# Shaping a Nanobody Against a TACK Group ATPase

The target is an ATPase from the TACK group, or possibly one domain of it: MVVKVVKRNGSVEEFAREKLVTSILKTGSDLCTARELAEEVERHFAGRDEVKSEEIRSKVLELLKEKDVRLYENWIVYDRAVKKRL

The starting binder is a nanobody of 125 residues: QVQLVESGGGSVQAGGSLRLSCVASGDISDLDLLGWFRQAPGKEREGVAALDTFFDDIYYADSVKGRFTVSLDNAKNTVYLQMNSLKPEDTALYYCAADEYGGPGGLDPSEYKYWGQGTQVTVSA

Predicted structure:
Amino acid sequence: MVVKVVKRNGSVEEFAREKLVTSILKTGSDLCTARELAEEVERHFAGRDEVKSEEIRSKVLELLKEKDVRLYENWIVYDRAVKKRL
Amino acid sequence: QVQLVESGGGSVQAGGSLRLSCVASGDISDLDLLGWFRQAPGKEREGVAALDTFFDDIYYADSVKGRFTVSLDNAKNTVYLQMNSLKPEDTALYYCAADEYGGPGGLDPSEYKYWGQGTQVTVSA
């Protein structure tokens, strides 16, 4: 059974690995790394019927930090530059 | 094909409020990034607020934080921008934008594939 992602607005979609790959690439990752991390996220949730989107975000960030803290910081810096600049 | 239509712009005095709406239509089932941008005459387009519905993230530019709120009515396929405590420097043409992919960079206009035509907001002193 395909894992379902439950969003905050209540909508449900099928887990799409390519969305994770694209998001990870935005951190400056090479494609091989982005694919490896996205696959690991998918494996982590493979036994679940449904997963909240926030759980996916947390896992992605955890793996980025473990793999290459610079990629993790690139994701967080984008958020800080946008959310925290006054 | 995605179409975005903004509405709700207008003129208001400083301190006032406006609510912008953006109705999305077409092949919209895969849009995970929804944002508001603005451009004043002679300036670069800048991000104002955005929603990442894949990761459930919300982004605000520092200049609008605490004054503007972005929200989504998924049933109506409509993104809202509630603008409170408006200032003359908020005067700009406001654009709705969307993209298929979430992640970092929600206020970076280069991350957005689809754009509306814009609605004018004018804030007088």

The site is largely helical and rich in positive charge. One target helix presents Lys19, Leu20, Thr22, Ser23 and Lys26, other helical stretches supply Ser53, Arg57, Trp75, Tyr78 and Asp79, and Lys7 and Arg8 lie in a strand and the adjoining loop. The nanobody meets this surface mainly through its three binding loops, CDR1, CDR2 and CDR3.

Every structure and outcome here is computed, and none has experimental confirmation. Numbering runs sequentially along each chain, without an antibody scheme, and residues belong to the binder unless assigned to the target. Each design is made from the best design so far.

## CDR3 at target Lys26, Trp75 and Tyr78

Relative to the starting design, Thr53Asp/Pro104Phe makes the predicted interaction weaker. Pro104 in CDR3 originally rests against target Lys26, Trp75 and Tyr78, while Thr53 in CDR2 only grazes target Lys7. Phenylalanine might seem suited to aromatic neighbours, but the variant has no reliable pose in which to inspect its contacts.

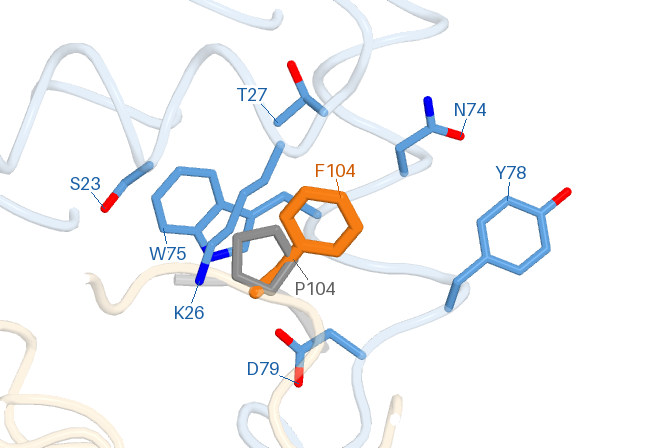
Pro104Phe, with the old side chain in gray, the new one in orange, and target residues including Lys26, Trp75 and Tyr78 in blue. Each close-up shows one of several predicted models, with close polar atoms joined by dashes; the description keeps to bonds found in a majority of the models.

For Gly102Asp/Glu111Asp, the predicted outcome is a large loss of affinity. In the starting CDR3, the Gly102 backbone hydrogen-bonds to target Ser23 and Lys26, and Glu111 forms a salt bridge with that lysine. The shorter Asp111 may not reach it, although the new pose is too uncertain to tell.

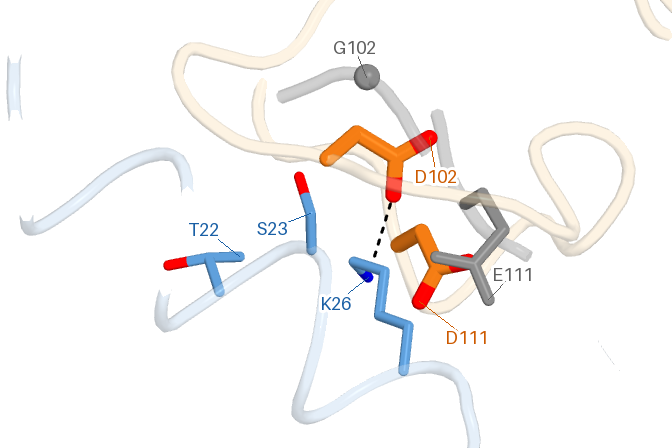
Gly102Asp/Glu111Asp beside target Thr22, Ser23 and Lys26.

The takeaway for Ile58Thr/Pro104Leu is that modelled binding deteriorates. Ile58 in CDR2 has only marginal contact with target Lys83, so suspicion falls on removing the more closely engaged proline. With two replacements and no dependable pose, that remains an inference.

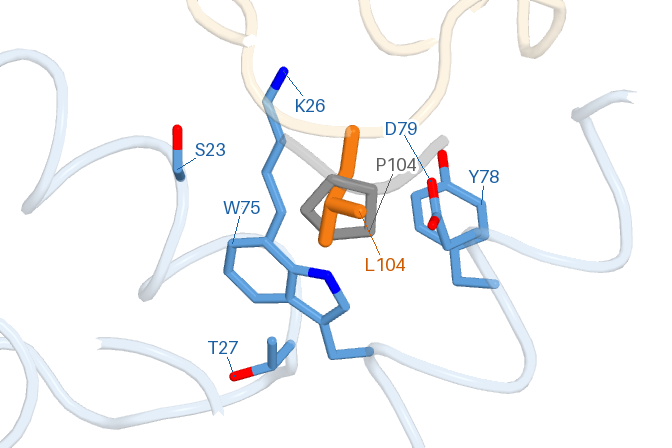
Pro104Leu among target Lys26, Trp75, Tyr78 and Asp79.

With Asp30Tyr/Gly102Phe introduced, predicted affinity holds about steady. Tyr30 in CDR1 gains a backbone hydrogen bond to target Lys19. Phe102 keeps glycine's backbone bonds and adds packing against target Lys19, Leu20 and Ser23. However, the pose shifts, and Phe54 leaves target Lys19 and Leu20 for Val5 and Glu13. Gains and losses may cancel, and the starting design stays.

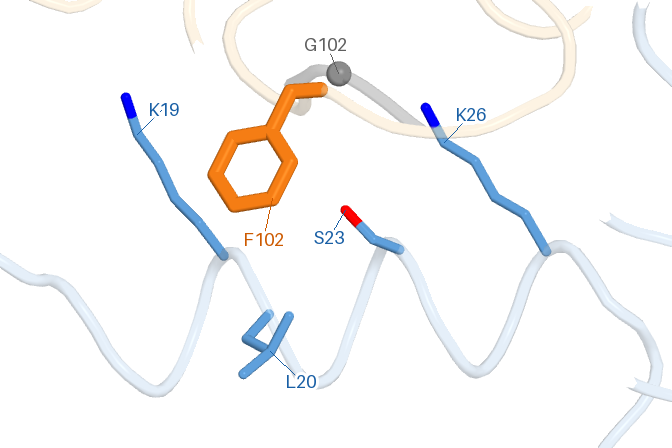
Gly102Phe beside target Lys19, Leu20, Ser23 and Lys26.

Pro104Lys/Gly105Asp is predicted to be far worse, and the variant cannot be placed with confidence. Lysine brings positive charge to a position beside target Lys26, which may repel it. Aspartate also replaces a flexible glycine that only brushes target Tyr78.

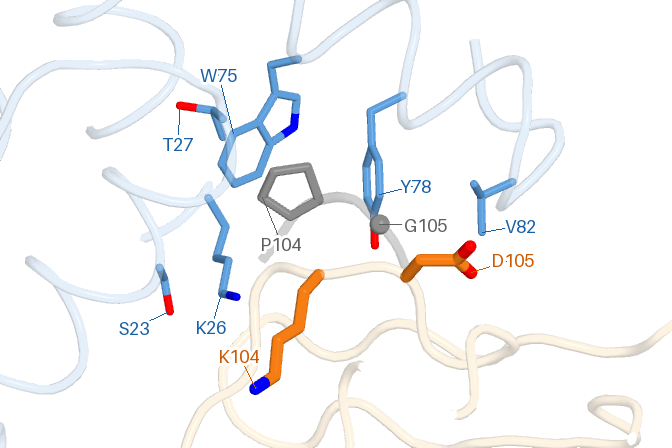
Pro104Lys/Gly105Asp near target Lys26, Trp75, Tyr78 and Val82.

Relative to the best design so far, Thr53Asp/Pro104Leu weakens the computed interaction. No trustworthy pose emerges. Leucine is nonpolar like proline but lacks its backbone-constraining ring, so loop shape may matter for the fit against target Trp75 and Tyr78.

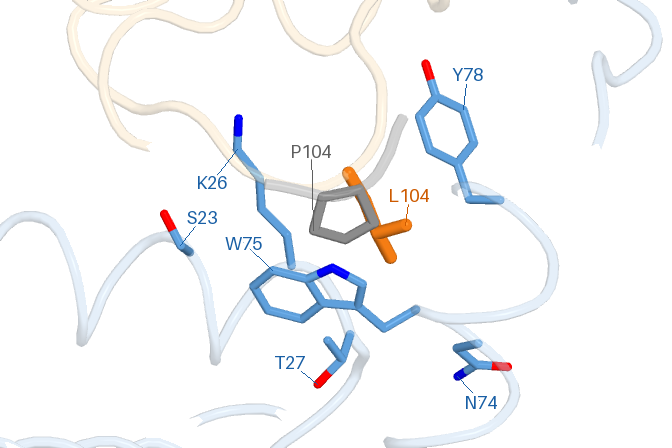
Pro104Leu near target Lys26, Asn74, Trp75 and Tyr78.

## CDR1 and its neighbours around target Lys19

For Asp32Tyr/Tyr59Leu, the prediction is a loss of affinity. Asp32 in CDR1 forms salt bridges with target Lys7 and Lys19, and Tyr59 in CDR2 hydrogen-bonds to target Asp79. The replacements remove both the charge at 32 and the hydroxyl at 59, and the uncertain pose cannot show which matters.

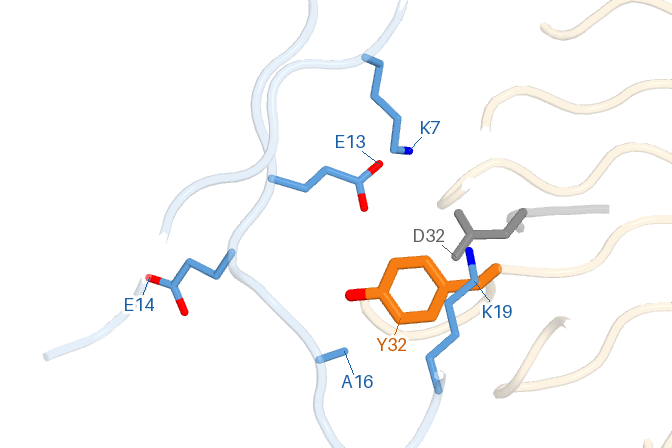
Asp32Tyr beside target Lys7, Glu13 and Lys19.

Modelled binding deteriorates with Asp32Asn/Pro104Phe. Asparagine keeps aspartate's size near target Lys19 but drops its charge, while phenylalanine again displaces the proline. The new contacts cannot be established, so neither replacement can be blamed alone.

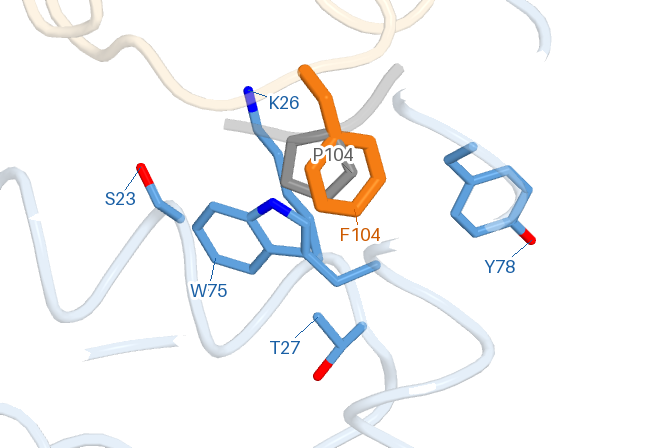
Pro104Phe among target Ser23, Lys26, Trp75 and Tyr78.

With Asp32Ser/Gly102Pro introduced, predicted affinity rises sharply. Ser32 trades two salt bridges for a hydrogen bond to target Lys19, and removes a negative charge close to target Glu13. Pro102 retains the backbone bonds to target Ser23 and Lys26 and adds packing against target Lys19. The backbones of Asp30 and Phe54 gain bonds to target Lys19 and Lys7, respectively. Less repulsion and a stiffer CDR3 are both plausible causes, and the pair is carried forward.

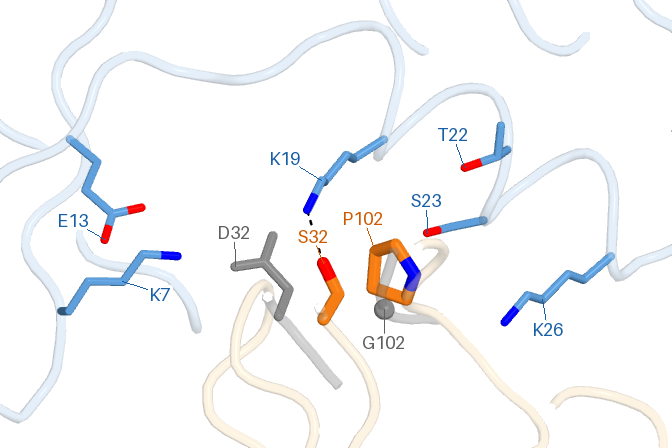
Asp32Ser/Gly102Pro with target Lys7, Glu13, Lys19, Ser23 and Lys26.

Against this new best, Gly103His/Pro104Lys is computed to be far worse and yields no reliable pose. Histidine adds bulk where Gly103 skims target Ser23 and Lys26, and lysine again risks repulsion from the latter.

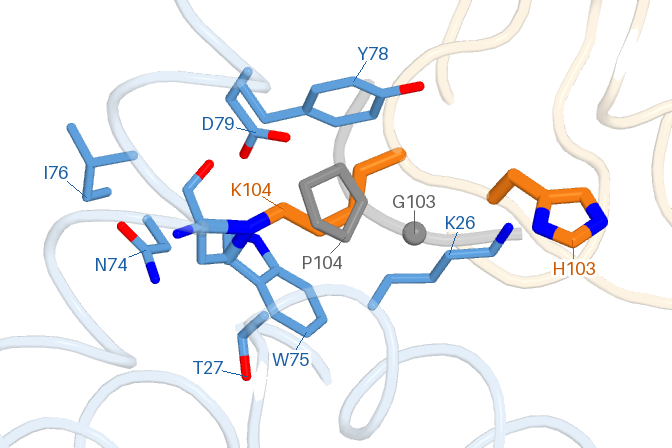
Gly103His/Pro104Lys near target Lys26, Trp75, Tyr78 and Asp79.

Relative to the best design so far, Ser32Asp/Tyr59Leu makes the predicted interaction weaker. Asp32 recovers its salt bridge with target Lys19, but Leu59 merely touches target Asp79, where tyrosine also donates a hydrogen bond. The pose shifts, and Phe54 loses its backbone bond to target Lys7. An added salt bridge does not guarantee a better design.

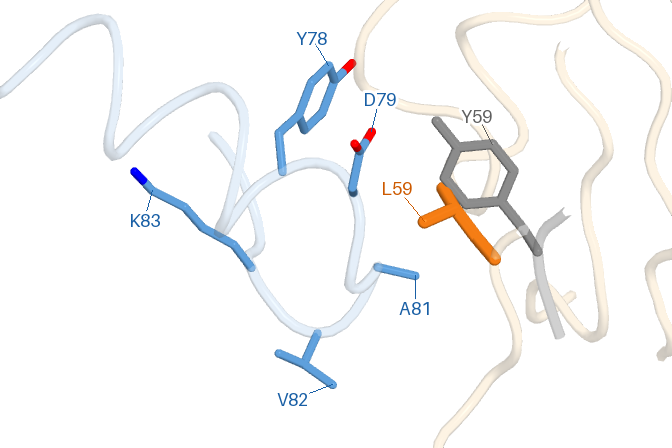
Tyr59Leu beside target Asp79, Ala81 and Val82.

## CDR2 and CDR3, from target Arg8 to Asp79

For Asp56Gly/Gly105Asn, the expected outcome is a loss of affinity. Asp56 in CDR2 lies against target Lys7, Arg8 and Ser53 and hydrogen-bonds to the last two, whereas glycine scarcely reaches the arginine. Asn105 gains contact with target Lys26 and Tyr78, which apparently does not make up for the lost network.

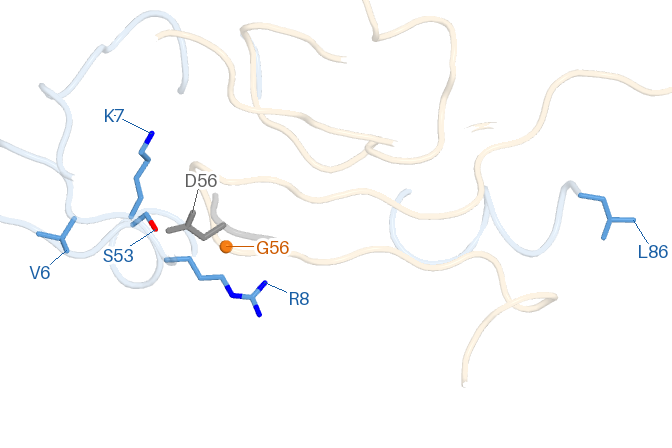
Asp56Gly beside target Lys7, Arg8 and Ser53.

The takeaway for Tyr101Asp/Pro104Tyr is that predicted binding deteriorates greatly. Asp101 in CDR3 still touches target Thr22 but loses the backbone bond to target Lys26. Tyr104 keeps proline's packing partners and adds hydrogen bonds to the target backbone at Lys26 and Thr27, yet Tyr59 loses its hold on target Asp79. The local gains may come at the expense of the wider fit.

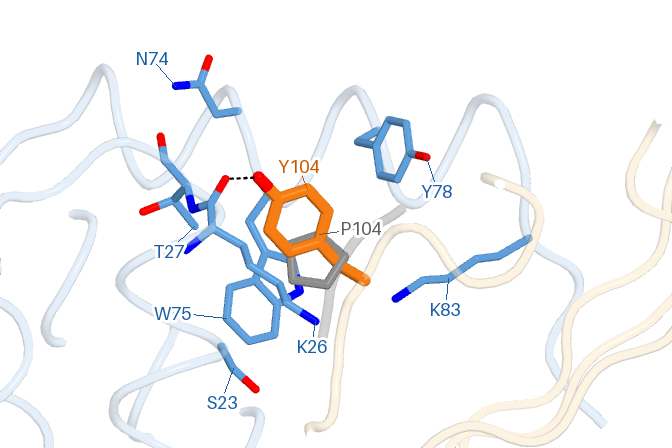
Pro104Tyr among target Lys26, Thr27, Trp75 and Tyr78.

With Asp56Glu/Asp108Arg introduced, computed affinity rises. Glu56, one methylene longer, preserves hydrogen bonds to target Ser53 and the target Arg8 backbone, and also contacts target Leu86. Arg108 in CDR3 lies against target Tyr78, which aspartate hardly reaches. Extra length may help at either position, and both replacements are kept.

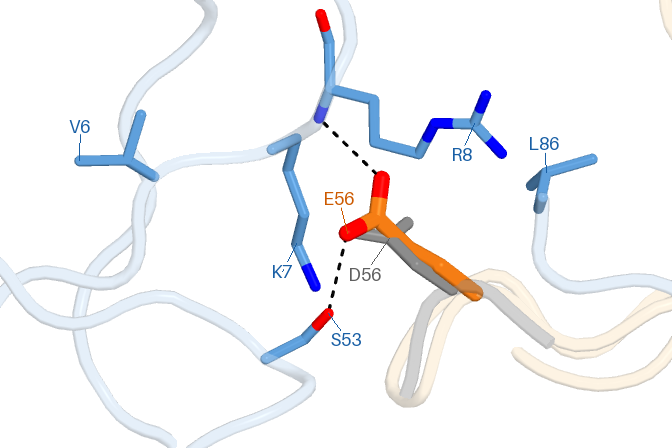
Asp56Glu with target Lys7, Arg8, Ser53 and Leu86.

Tyr59Met/Pro104Ile is predicted to be worse. Met59 touches target Tyr78 and Val82 but has no hydroxyl to offer target Asp79. Ile104 retains proline's contacts, yet Pro102 loses its bond to target Ser23 and Arg108 leaves target Tyr78, suggesting that CDR3 sits less well.

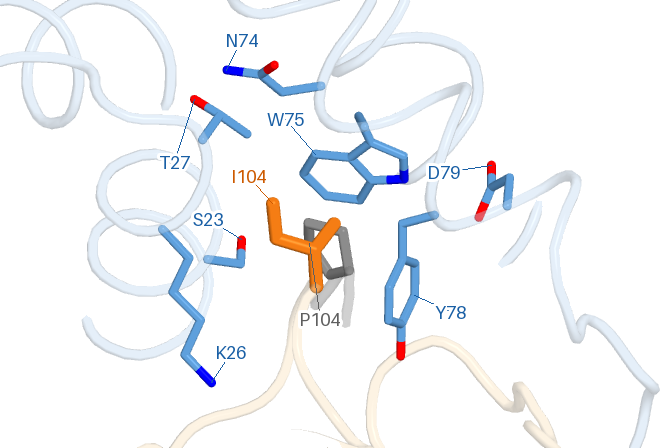
Pro104Ile among target Ser23, Lys26, Trp75 and Tyr78.

Relative to the best design so far, Asp57Ile/Ile58Asp strengthens the modelled interaction. The swap moves a negative charge one step along CDR2. Asp57 forms salt bridges with target Arg57 and Arg85 but also sits near target Asp79, while Ile57 rests against target Arg57 without that conflict. Asp58 gives up backbone bonds to target Lys83 and Lys84 for a salt bridge with target Arg8, and Phe54 gains packing against target Phe15 and Leu20. The charge seems better placed, and the pair is carried forward.

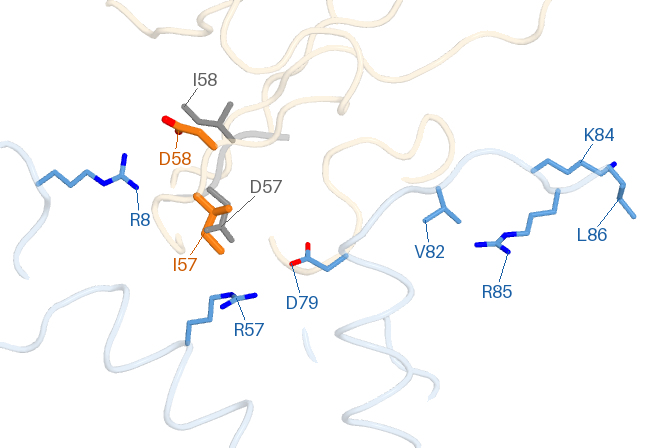
Asp57Ile/Ile58Asp with target Arg8, Arg57, Asp79 and Arg85.

## The surface around target Trp75 and Tyr78

For Phe55Thr/Arg108Met, the predicted outcome is a large loss of affinity. Phe55 in CDR2 nestles among target Leu20, Ser23, Arg57 and Trp75, a space threonine is probably too small to fill. Methionine cannot reproduce the hydrogen bond from Arg108 to the target Tyr78 backbone. Either loss could matter, and the variant's pose is unresolved.

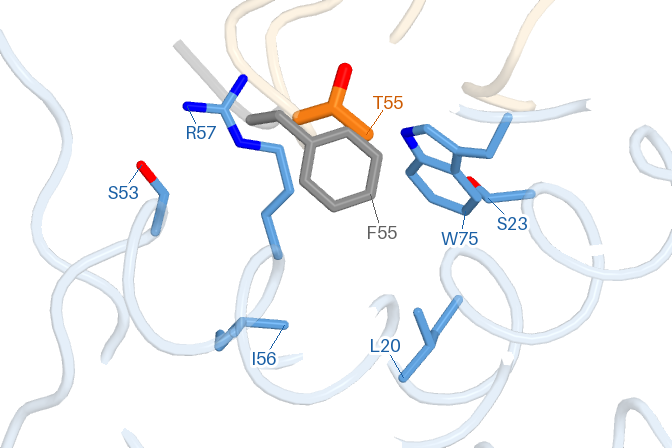
Phe55Thr among target Leu20, Ser23, Arg57 and Trp75.

Computed binding deteriorates sharply with Tyr101Leu/Gly105His. Leu101 keeps contact with target Thr22 but loses the backbone bond to target Lys26. His105 presses against target Lys26 and Tyr78 in place of glycine's backbone bond to target Asp79. Tyr59 also loses its bond to that aspartate, so added packing may be displacing useful polar contacts.

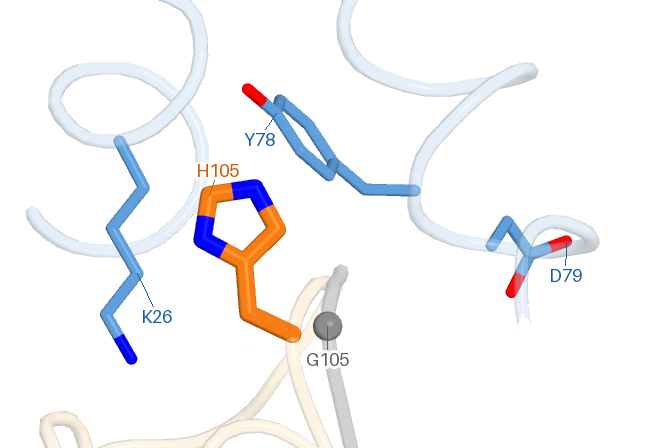
Gly105His beside target Lys26, Tyr78 and Asp79.

With Pro104Tyr/Gly106Tyr introduced, predicted affinity falls steeply. Pro104 now fits among target Ser23, Lys26, Trp75, Tyr78 and Asp79, and Gly106 just grazes the aspartate. Two large rings may crowd this turn, though no dependable pose confirms it.

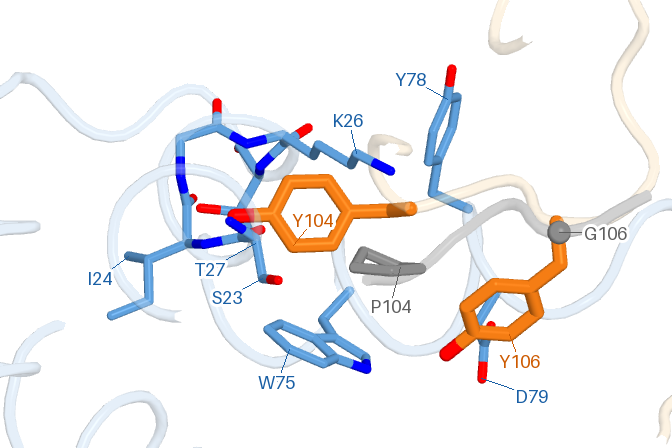
Pro104Tyr/Gly106Tyr laid onto the earlier design's pose, near target Lys26, Trp75, Tyr78 and Asp79.

## The whole interface

The best design overall carries Asp32Ser/Asp56Glu/Asp57Ile/Ile58Asp/Gly102Pro/Asp108Arg. It is predicted to bind far better than the starting design, and its interface is modelled with confidence.

Its sequence is: QVQLVESGGGSVQAGGSLRLSCVASGDISDLSLLGWFRQAPGKEREGVAALDTFFEIDYYADSVKGRFTVSLDNAKNTVYLQMNSLKPEDTALYYCAADEYPGPGGLRPSEYKYWGQGTQVTVSA

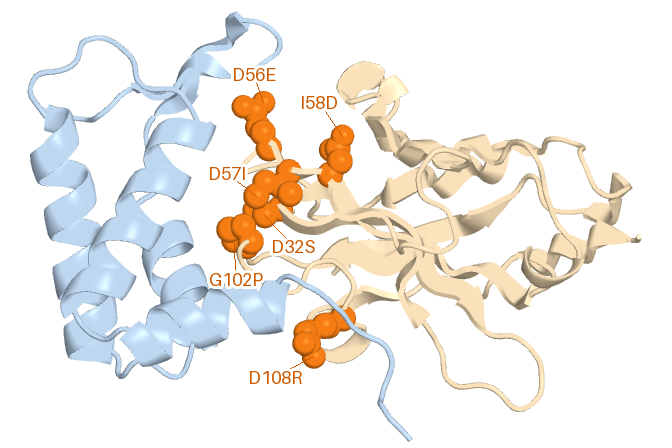
The final complex, with the target in pale blue, the binder in pale orange, and side chains that differ from the start as orange spheres.

Because replacements come in pairs, preferences at single positions are inferences. In CDR2, the predictions favor aromatic Phe54 and Phe55 over the nonpolar patch around target Leu20, acidic residues at 56 and 58 facing target Arg8, a nonpolar residue at 57, and Tyr59 bonding to target Asp79. In CDR1, they favor a small, neutral, polar residue at 32.

In CDR3, they favor Tyr101 and prolines at 102 and 104 along the target helix bearing Lys26, glycine at 105, arginine at 108 against target Tyr78, and Glu111 paired with target Lys26. Every design that replaces Pro104 fares worse, especially those with lysine or tyrosine there. The predictions also argue against enlarging the glycines around Pro104, shrinking Phe55, removing the Tyr59 hydroxyl, or placing acidic side chains beside target Glu13 and Asp79.